Interviewer: This site on a bacterial ABM domain-containing protein mixes aromatic and aliphatic side chains with charged ones, so a binder must cover greasy surface while accommodating the charges. Ours is a helical minibinder of 87 residues.

Target: MIAVLFEAEAVPAAQQRYLALAAELSSGLAELPGFIQIERFQSLSTPGKILSLSWWEDESAVKNWRENREHQSAQEEGKSHIFSHYRIRVAQVMRDYSGPEGRHHV

Starting binder: SDDEDDIDAFEYIEMFLFQLAQMWDRISRNYSEDEVEDVVDLVMRELTRDPNSEFARFLRSPRNRRRMRRYARRIVRAMYRIARRAQ

Co-folded model of the target and the binder:
Amino acid sequence: MIAVLFEAEAVPAAQQRYLALAAELSSGLAELPGFIQIERFQSLSTPGKILSLSWWEDESAVKNWRENREHQSAQEEGKSHIFSHYRIRVAQVMRDYSGPEGRHHV
Amino acid sequence: SDDEDDIDAFEYIEMFLFQLAQMWDRISRNYSEDEVEDVVDLVMRELTRDPNSEFARFLRSPRNRRRMRRYARRIVRAMYRIARRAQ
Repeated sequence: MIAVLFEAEAVPAAQQRYLALAAELSSGLAELPGFIQIERFQSLSTPGKILSLSWWEDESAVKNWRENREHQSAQEEGKSHIFSHYRIRVAQVMRDYSGPEGRHHV
Repeated sequence: SDDEDDIDAFEYIEMFLFQLAQMWDRISRNYSEDEVEDVVDLVMRELTRDPNSEFARFLRSPRNRRRMRRYARRIVRAMYRIARRAQ
């Protein structure tokens, strides 16, 4: 299982529009192959910062994407006039467990 | 394969969402709901001003460009719906 972490900072009006867009479009993301779910979070320590956390089934794209990113990441820093601040990470889940067991209804 | 391309495309979907949200004040003043393709072109142009950007490199593939534009149209239409409800 793969996690994609998108971090971005924006002024309050743009942040509100992004979150509204994200909510409006979330039902349509189920059409993407290997997509599991997505949730978005606001930072408690940095109010203008959001995290988009998405979950994916397929690892094959991670191999190709990771290899390409590692070769190019050092060369592509700092040329963004289109985003104030963003960061993307793609991570493989090593362990996955939960609790307490979900028997608490109503 | 298609599965690999779909994961890569999602990152650029997030970039488009964020860029549109930042540009919306300018877009809503100068474009109407009937001009979805023009709005997509405007946002895509901003994301590709640097031909060496990650977004510009992703769009060098005709397949990726077609996929990104399909999602971009849906995103722009969604933004107009949100704007109508907020009025």

How are changes judged?

Designer: Both the structures and the effects on binding are computed, not measured. Each candidate is compared with the template, the best design so far.

Interviewer: Take M15F, in the binder's first helix, where Met15 rests against target Phe83.

Designer: The predicted effect is neutral, so Met15 stays. The ring meets target Phe6, Tyr86 and Ile88 instead, perhaps trading one hydrophobic patch for a comparable one.

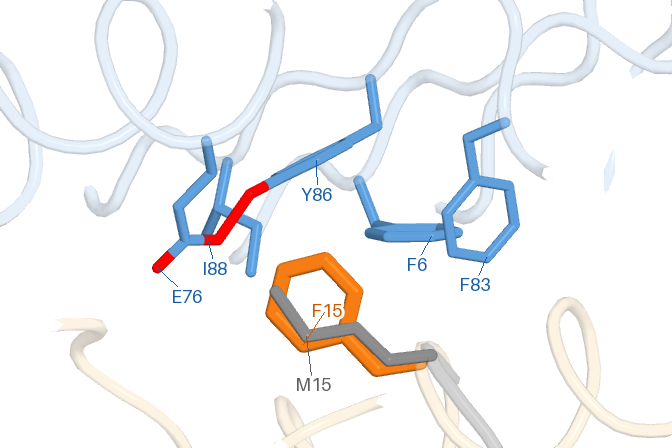
M15F near target Phe6, Phe83, Tyr86 and Ile88, with the old side chain gray, the new one orange and target residues blue. In every panel, a dashed line is a polar contact in that particular model; some don't hold up in repeat predictions, and the text doesn't count them.

Interviewer: In the fourth helix, Arg81 forms a salt bridge with target Glu24. What does R81H do?

Designer: It is expected to make little difference and is not kept. Histidine only grazes Glu24. That bridge may be dispensable because binder Arg85 pairs with the same glutamate.

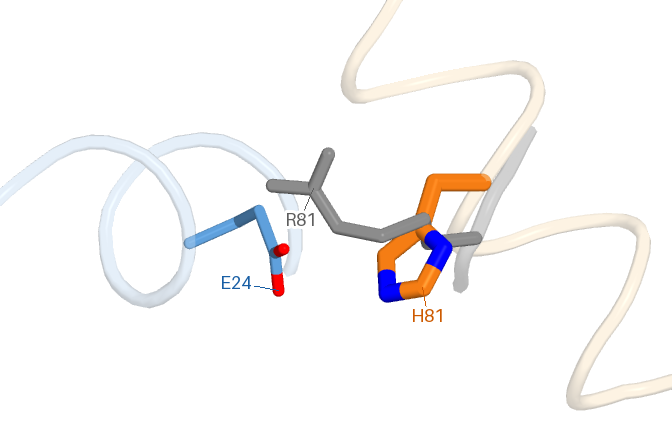
R81H beside target Glu24.

Interviewer: And L17R? In the first helix, Leu17 lies against target Tyr18 and Leu21.

Designer: That is expected to hurt, and leucine stays. No reliable bound arrangement emerges, so there are no contacts to explain why.

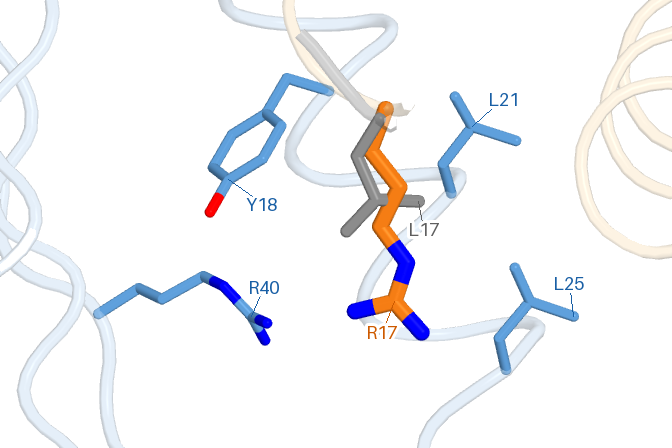
L17R with target Tyr18, Leu21, Leu25 and Arg40.

Interviewer: D50Y changes a loop aspartate that just brushes target Lys79.

Designer: Predicted binding is about the same, and the template stands. Tyrosine reaches target Gly78, Lys79 and His81, but binder Tyr71 leaves target Leu32, possibly offsetting the gain.

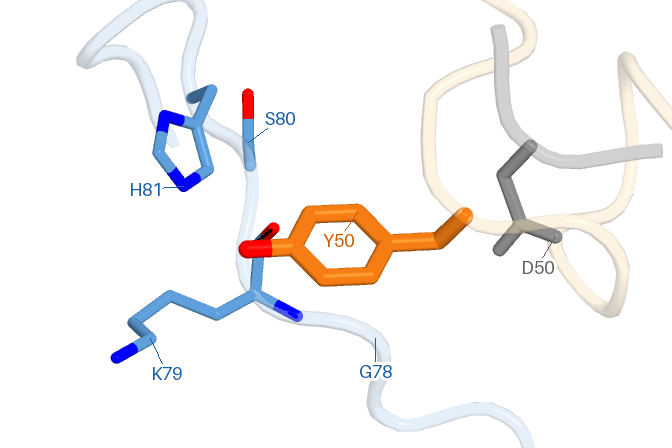
D50Y near target Gly78, Lys79 and His81.

Interviewer: What about D6I+Y71F? Asp6 skims target Pro33, while Tyr71 leans on target Leu32.

Designer: Together their predicted effect is neutral, and neither is retained. Ile6 picks up Leu32 while Phe71 has no lasting partner, so the contact may simply change hands.

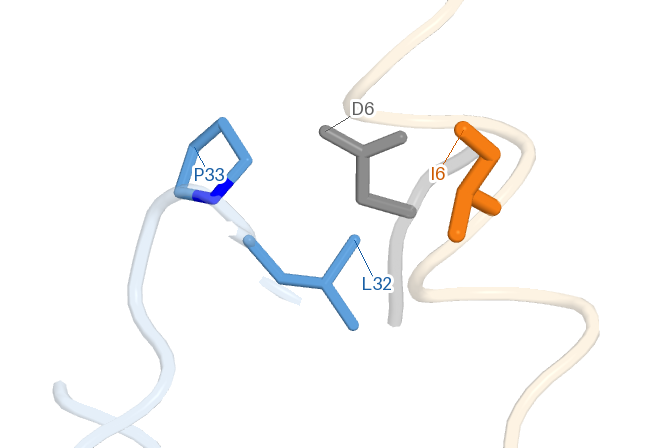
D6I beside target Leu32 and Pro33.

Interviewer: D6A+L47Q alters that same aspartate near target Pro33, plus a second-helix leucine touching target Phe83.

Designer: The predicted effect is strongly positive, and this candidate becomes the template. Ala6 settles against Pro33, while Gln47 makes no consistent target contact. The binder shifts: its Phe10 reaches target Val4, its Glu14 hydrogen-bonds to target Ser52, and its Tyr71 to the backbone of target Gly28. Better seating may explain the gain, though this pair alone cannot apportion credit.

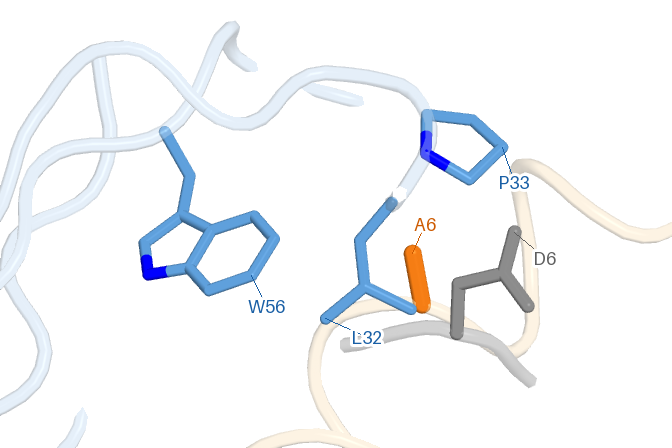
D6A with target Leu32, Pro33 and Trp56.

Interviewer: On this template, how does L17F fare? Leu17 still touches target Tyr18 and Leu21.

Designer: It is expected to hurt and is dropped. Phenylalanine contacts target Tyr18 and Leu25, and the hydrogen bonds to target Ser52 and Gly28 disappear. A rigid ring may fit this spot poorly.

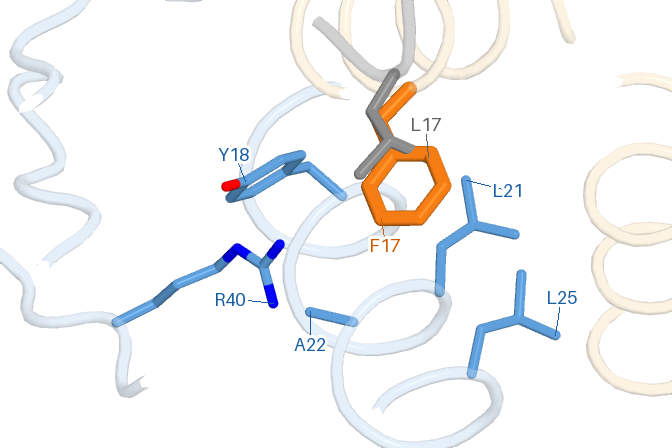
L17F among target Tyr18, Leu21, Leu25 and Arg40.

Interviewer: Consider E14L+Q19W, both in the first helix. Glu14 touches target Phe6, hydrogen-bonds to Tyr18 and Ser52, and pairs with Arg40. Gln19 scarcely reaches target Phe83.

Designer: The predicted effect is negative, so neither carries forward. Leu14 keeps only Phe6, Trp19 lies on Phe83, and the binder moves, losing the salt bridge from its Arg74 to target Glu31. Removing the glutamate's polar network is a plausible cause, but the tryptophan could contribute.

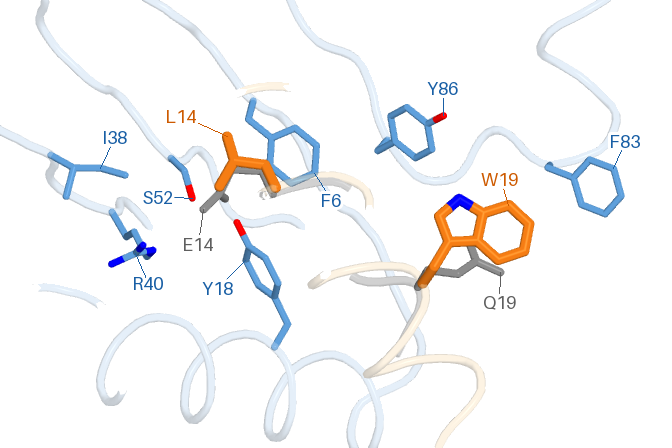
E14L+Q19W with target Phe6, Tyr18, Arg40, Ser52 and Phe83.

Interviewer: What happens with L17K, replacing the leucine against target Tyr18 and Leu21?

Designer: Lysine is expected to help, and it joins the template. It lies along target Tyr18 and Leu25, although its charge sits near target Arg40 and the hydrogen bonds to Ser52 and Gly28 are lost. A slender, flexible chain might fit better than branched leucine, a ring or arginine's broad tip, but the contacts do not really explain the gain.

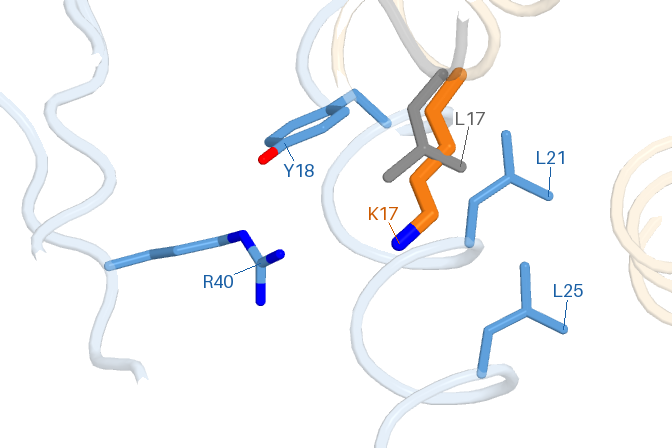
L17K among target Tyr18, Leu21, Leu25 and Arg40.

Interviewer: Near the binder's amino terminus, Asp3 hardly touches target Pro33. What of D3V?

Designer: Its predicted effect is positive, so Val3 is carried forward. Valine rests on target Asp58, while binder Asp2, Glu4 and Ala6 gain contacts with target Pro33, Trp65 and Leu32, respectively. Removing a negative charge beside an acidic stretch may let the helix end settle.

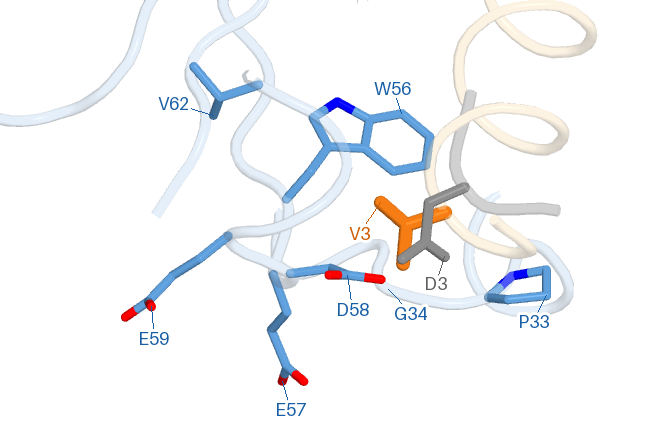
D3V near target Pro33, Glu57, Asp58 and Glu59.

Interviewer: K17F replaces the lysine that now touches target Tyr18, close to Arg40.

Designer: The change is expected to hurt, and lysine remains. The ring contacts target Tyr18 and Leu25, while binder Ile7 loses target Val4 and binder Met15 loses target Phe83. Relieving the like-charge pairing apparently does not compensate for the ring's shape.

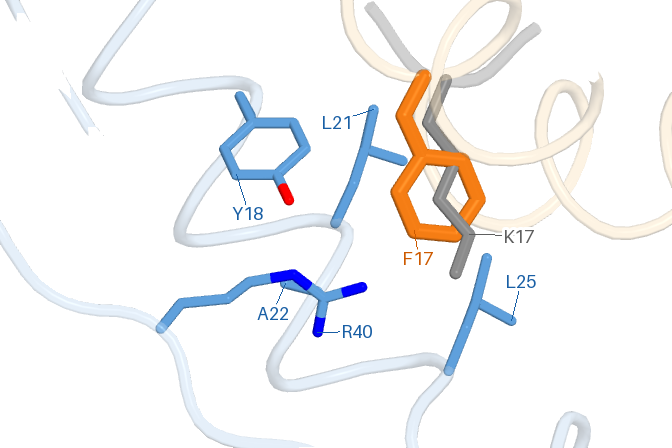
K17F with target Tyr18, Leu21, Leu25 and Arg40.

Interviewer: Q47L restores the original leucine where glutamine has no stable target contact. Does that matter?

Designer: Yes, the predicted effect is negative, so Gln47 stays. Leucine finds no steady partner either, and binder Ile7 and Met15 again lose target Val4 and Phe83. This suggests glutamine contributes in its own right, perhaps by influencing how the helices sit.

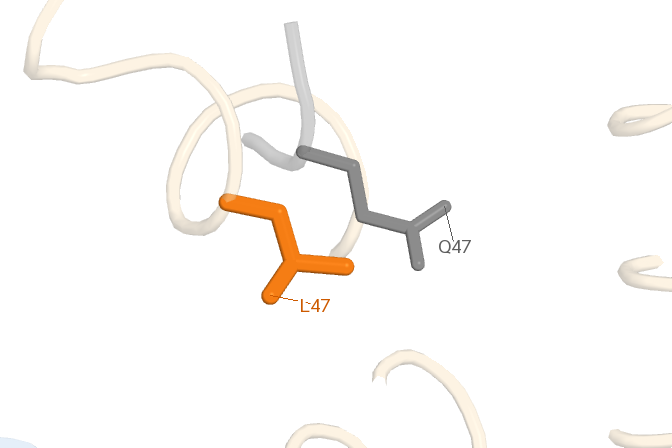
Q47L, with no target residue close enough to show.

Interviewer: And K17L, putting leucine back in place of the lysine by target Tyr18 and Arg40?

Designer: That reversal is expected to hurt and is set aside. Leucine touches target Tyr18 and Leu21, and binder Glu14 regains target Ser52, but binder Ile7 loses target Val4. That loss cannot be the whole explanation, since L17F gains the Val4 contact and still fares worse.

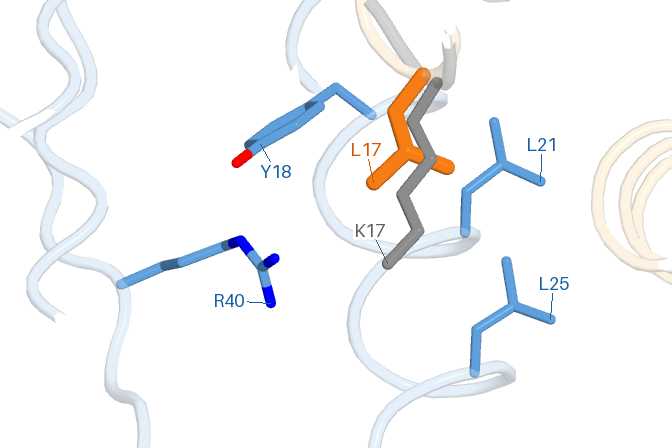
K17L with target Tyr18, Leu21, Leu25 and Arg40.

Interviewer: Further along the first helix, Gln22 sits against target Ala14. How about Q22M?

Designer: No real change is predicted, and glutamine stays. Methionine keeps Ala14 and adds target Ser84, a polar loop residue that probably offers little hydrophobic surface.

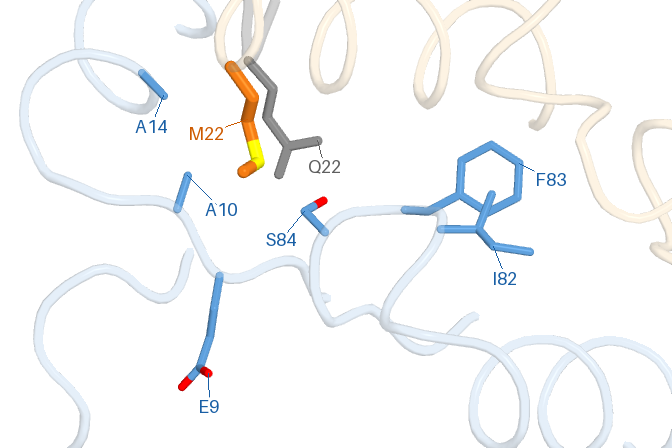
Q22M near target Ala14 and Ser84.

Interviewer: In A9L+Y71W, the alanine grazes target Leu32, and the tyrosine now hydrogen-bonds to target Glu31.

Designer: The pair's predicted effect is neutral, leaving the template unchanged. Leu9 still hardly reaches Leu32, while Trp71 covers target Gly28, Leu29 and Leu32. The added packing may merely balance the lost hydrogen bond.

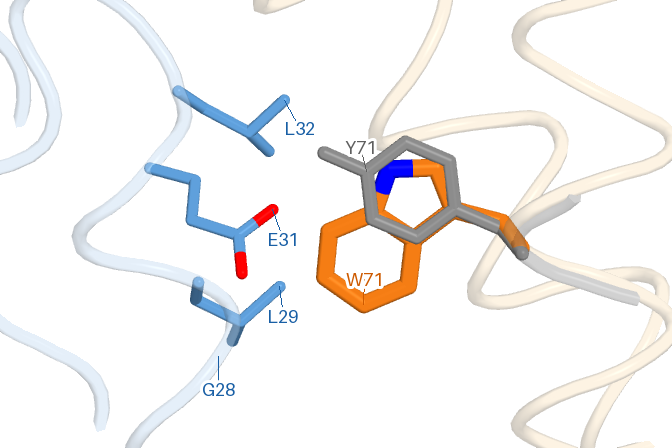
Y71W with target Gly28, Leu29, Glu31 and Leu32.

Interviewer: What does V3K do to the position resting on target Asp58?

Designer: It is expected to hurt, so valine is retained. Lysine forms salt bridges with target Glu57 and Glu59 and touches Pro33 and Gly34, while binder Ile7 loses target Val4. The bridges may not repay the cost of pulling water away from the charges.

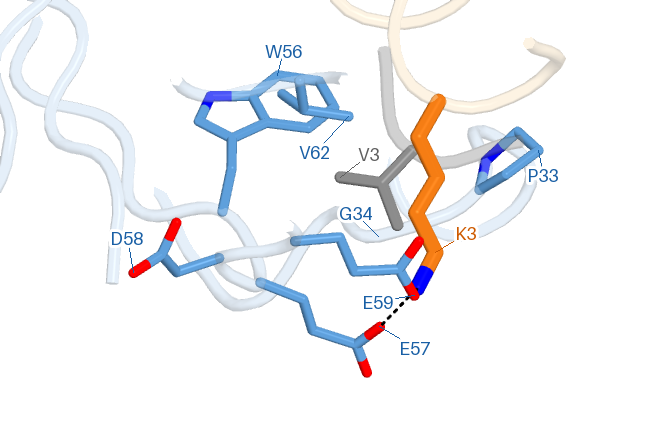
V3K near target Pro33, Gly34, Glu57, Asp58 and Glu59.

Interviewer: In the fourth helix, Ala78 contacts target Leu25. What about A78L?

Designer: The predicted effect is negative, and alanine stays. Leucine spans target Leu21, Glu24 and Leu25, but binder Ala6, Met15 and Arg74 lose their contacts with target Leu32, Phe83 and Glu31, respectively. Extra bulk here may prop the surfaces apart.

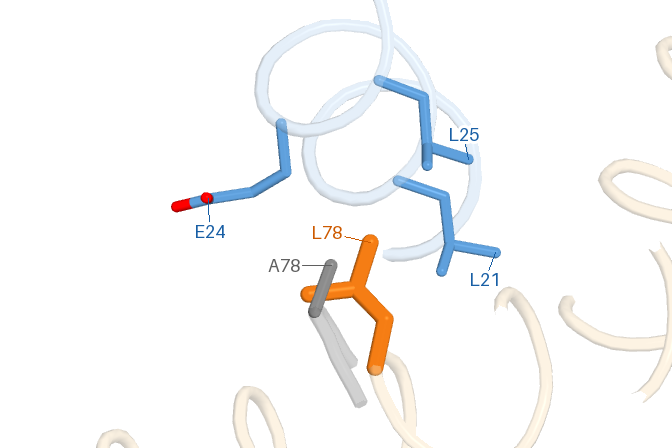
A78L against target Leu21, Glu24 and Leu25.

Interviewer: Which candidate ranks best overall?

Designer: The one carrying D3V+D6A+L17K+L47Q, whose predicted effect on binding is strongly positive relative to the start.

Its sequence: SDVEDAIDAFEYIEMFKFQLAQMWDRISRNYSEDEVEDVVDLVMREQTRDPNSEFARFLRSPRNRRRMRRYARRIVRAMYRIARRAQ

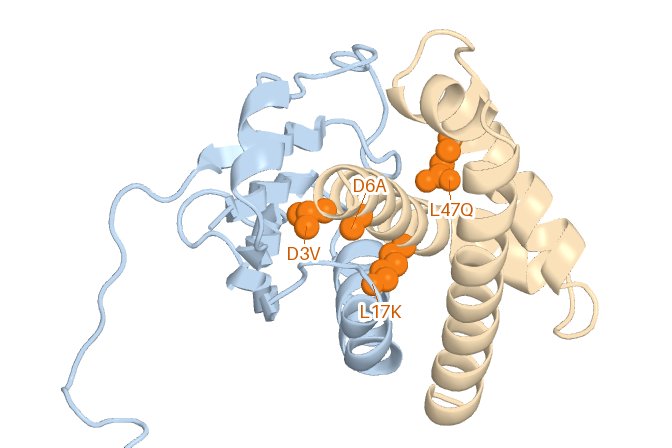
The final complex, with the target pale blue, the binder pale orange and side chains that differ from the start as orange spheres.

Interviewer: So what does this target want from a binder?

Designer: The predictions favor an interface carried by the first and fourth helices. In the first, hydrophobic Ile7, Phe10, Met15 and Phe18 cover the target's strands around Val4, Phe6 and Trp56. Acidic Glu14 and Asp25 on the binder meet target Arg40 and Arg17. In the fourth, Ile75, Met79 and Ile82 gather around target Leu21, while binder arginines pair with target Glu24 and Glu31. Most of these roles rest on modelled contacts alone.

Among the binder residues compared, the predictions favor valine over either charge at position 3, lysine at 17, glutamine at 47 and small alanine at 78. Alanine at 6 accompanies them, though its own contribution is never isolated. They disfavor phenylalanine or arginine at 17 and leucine at 78, and suggest caution about removing the acid at 14. Larger side chains and extra salt bridges bring no automatic predicted benefit, so each new contact should be weighed against those lost elsewhere.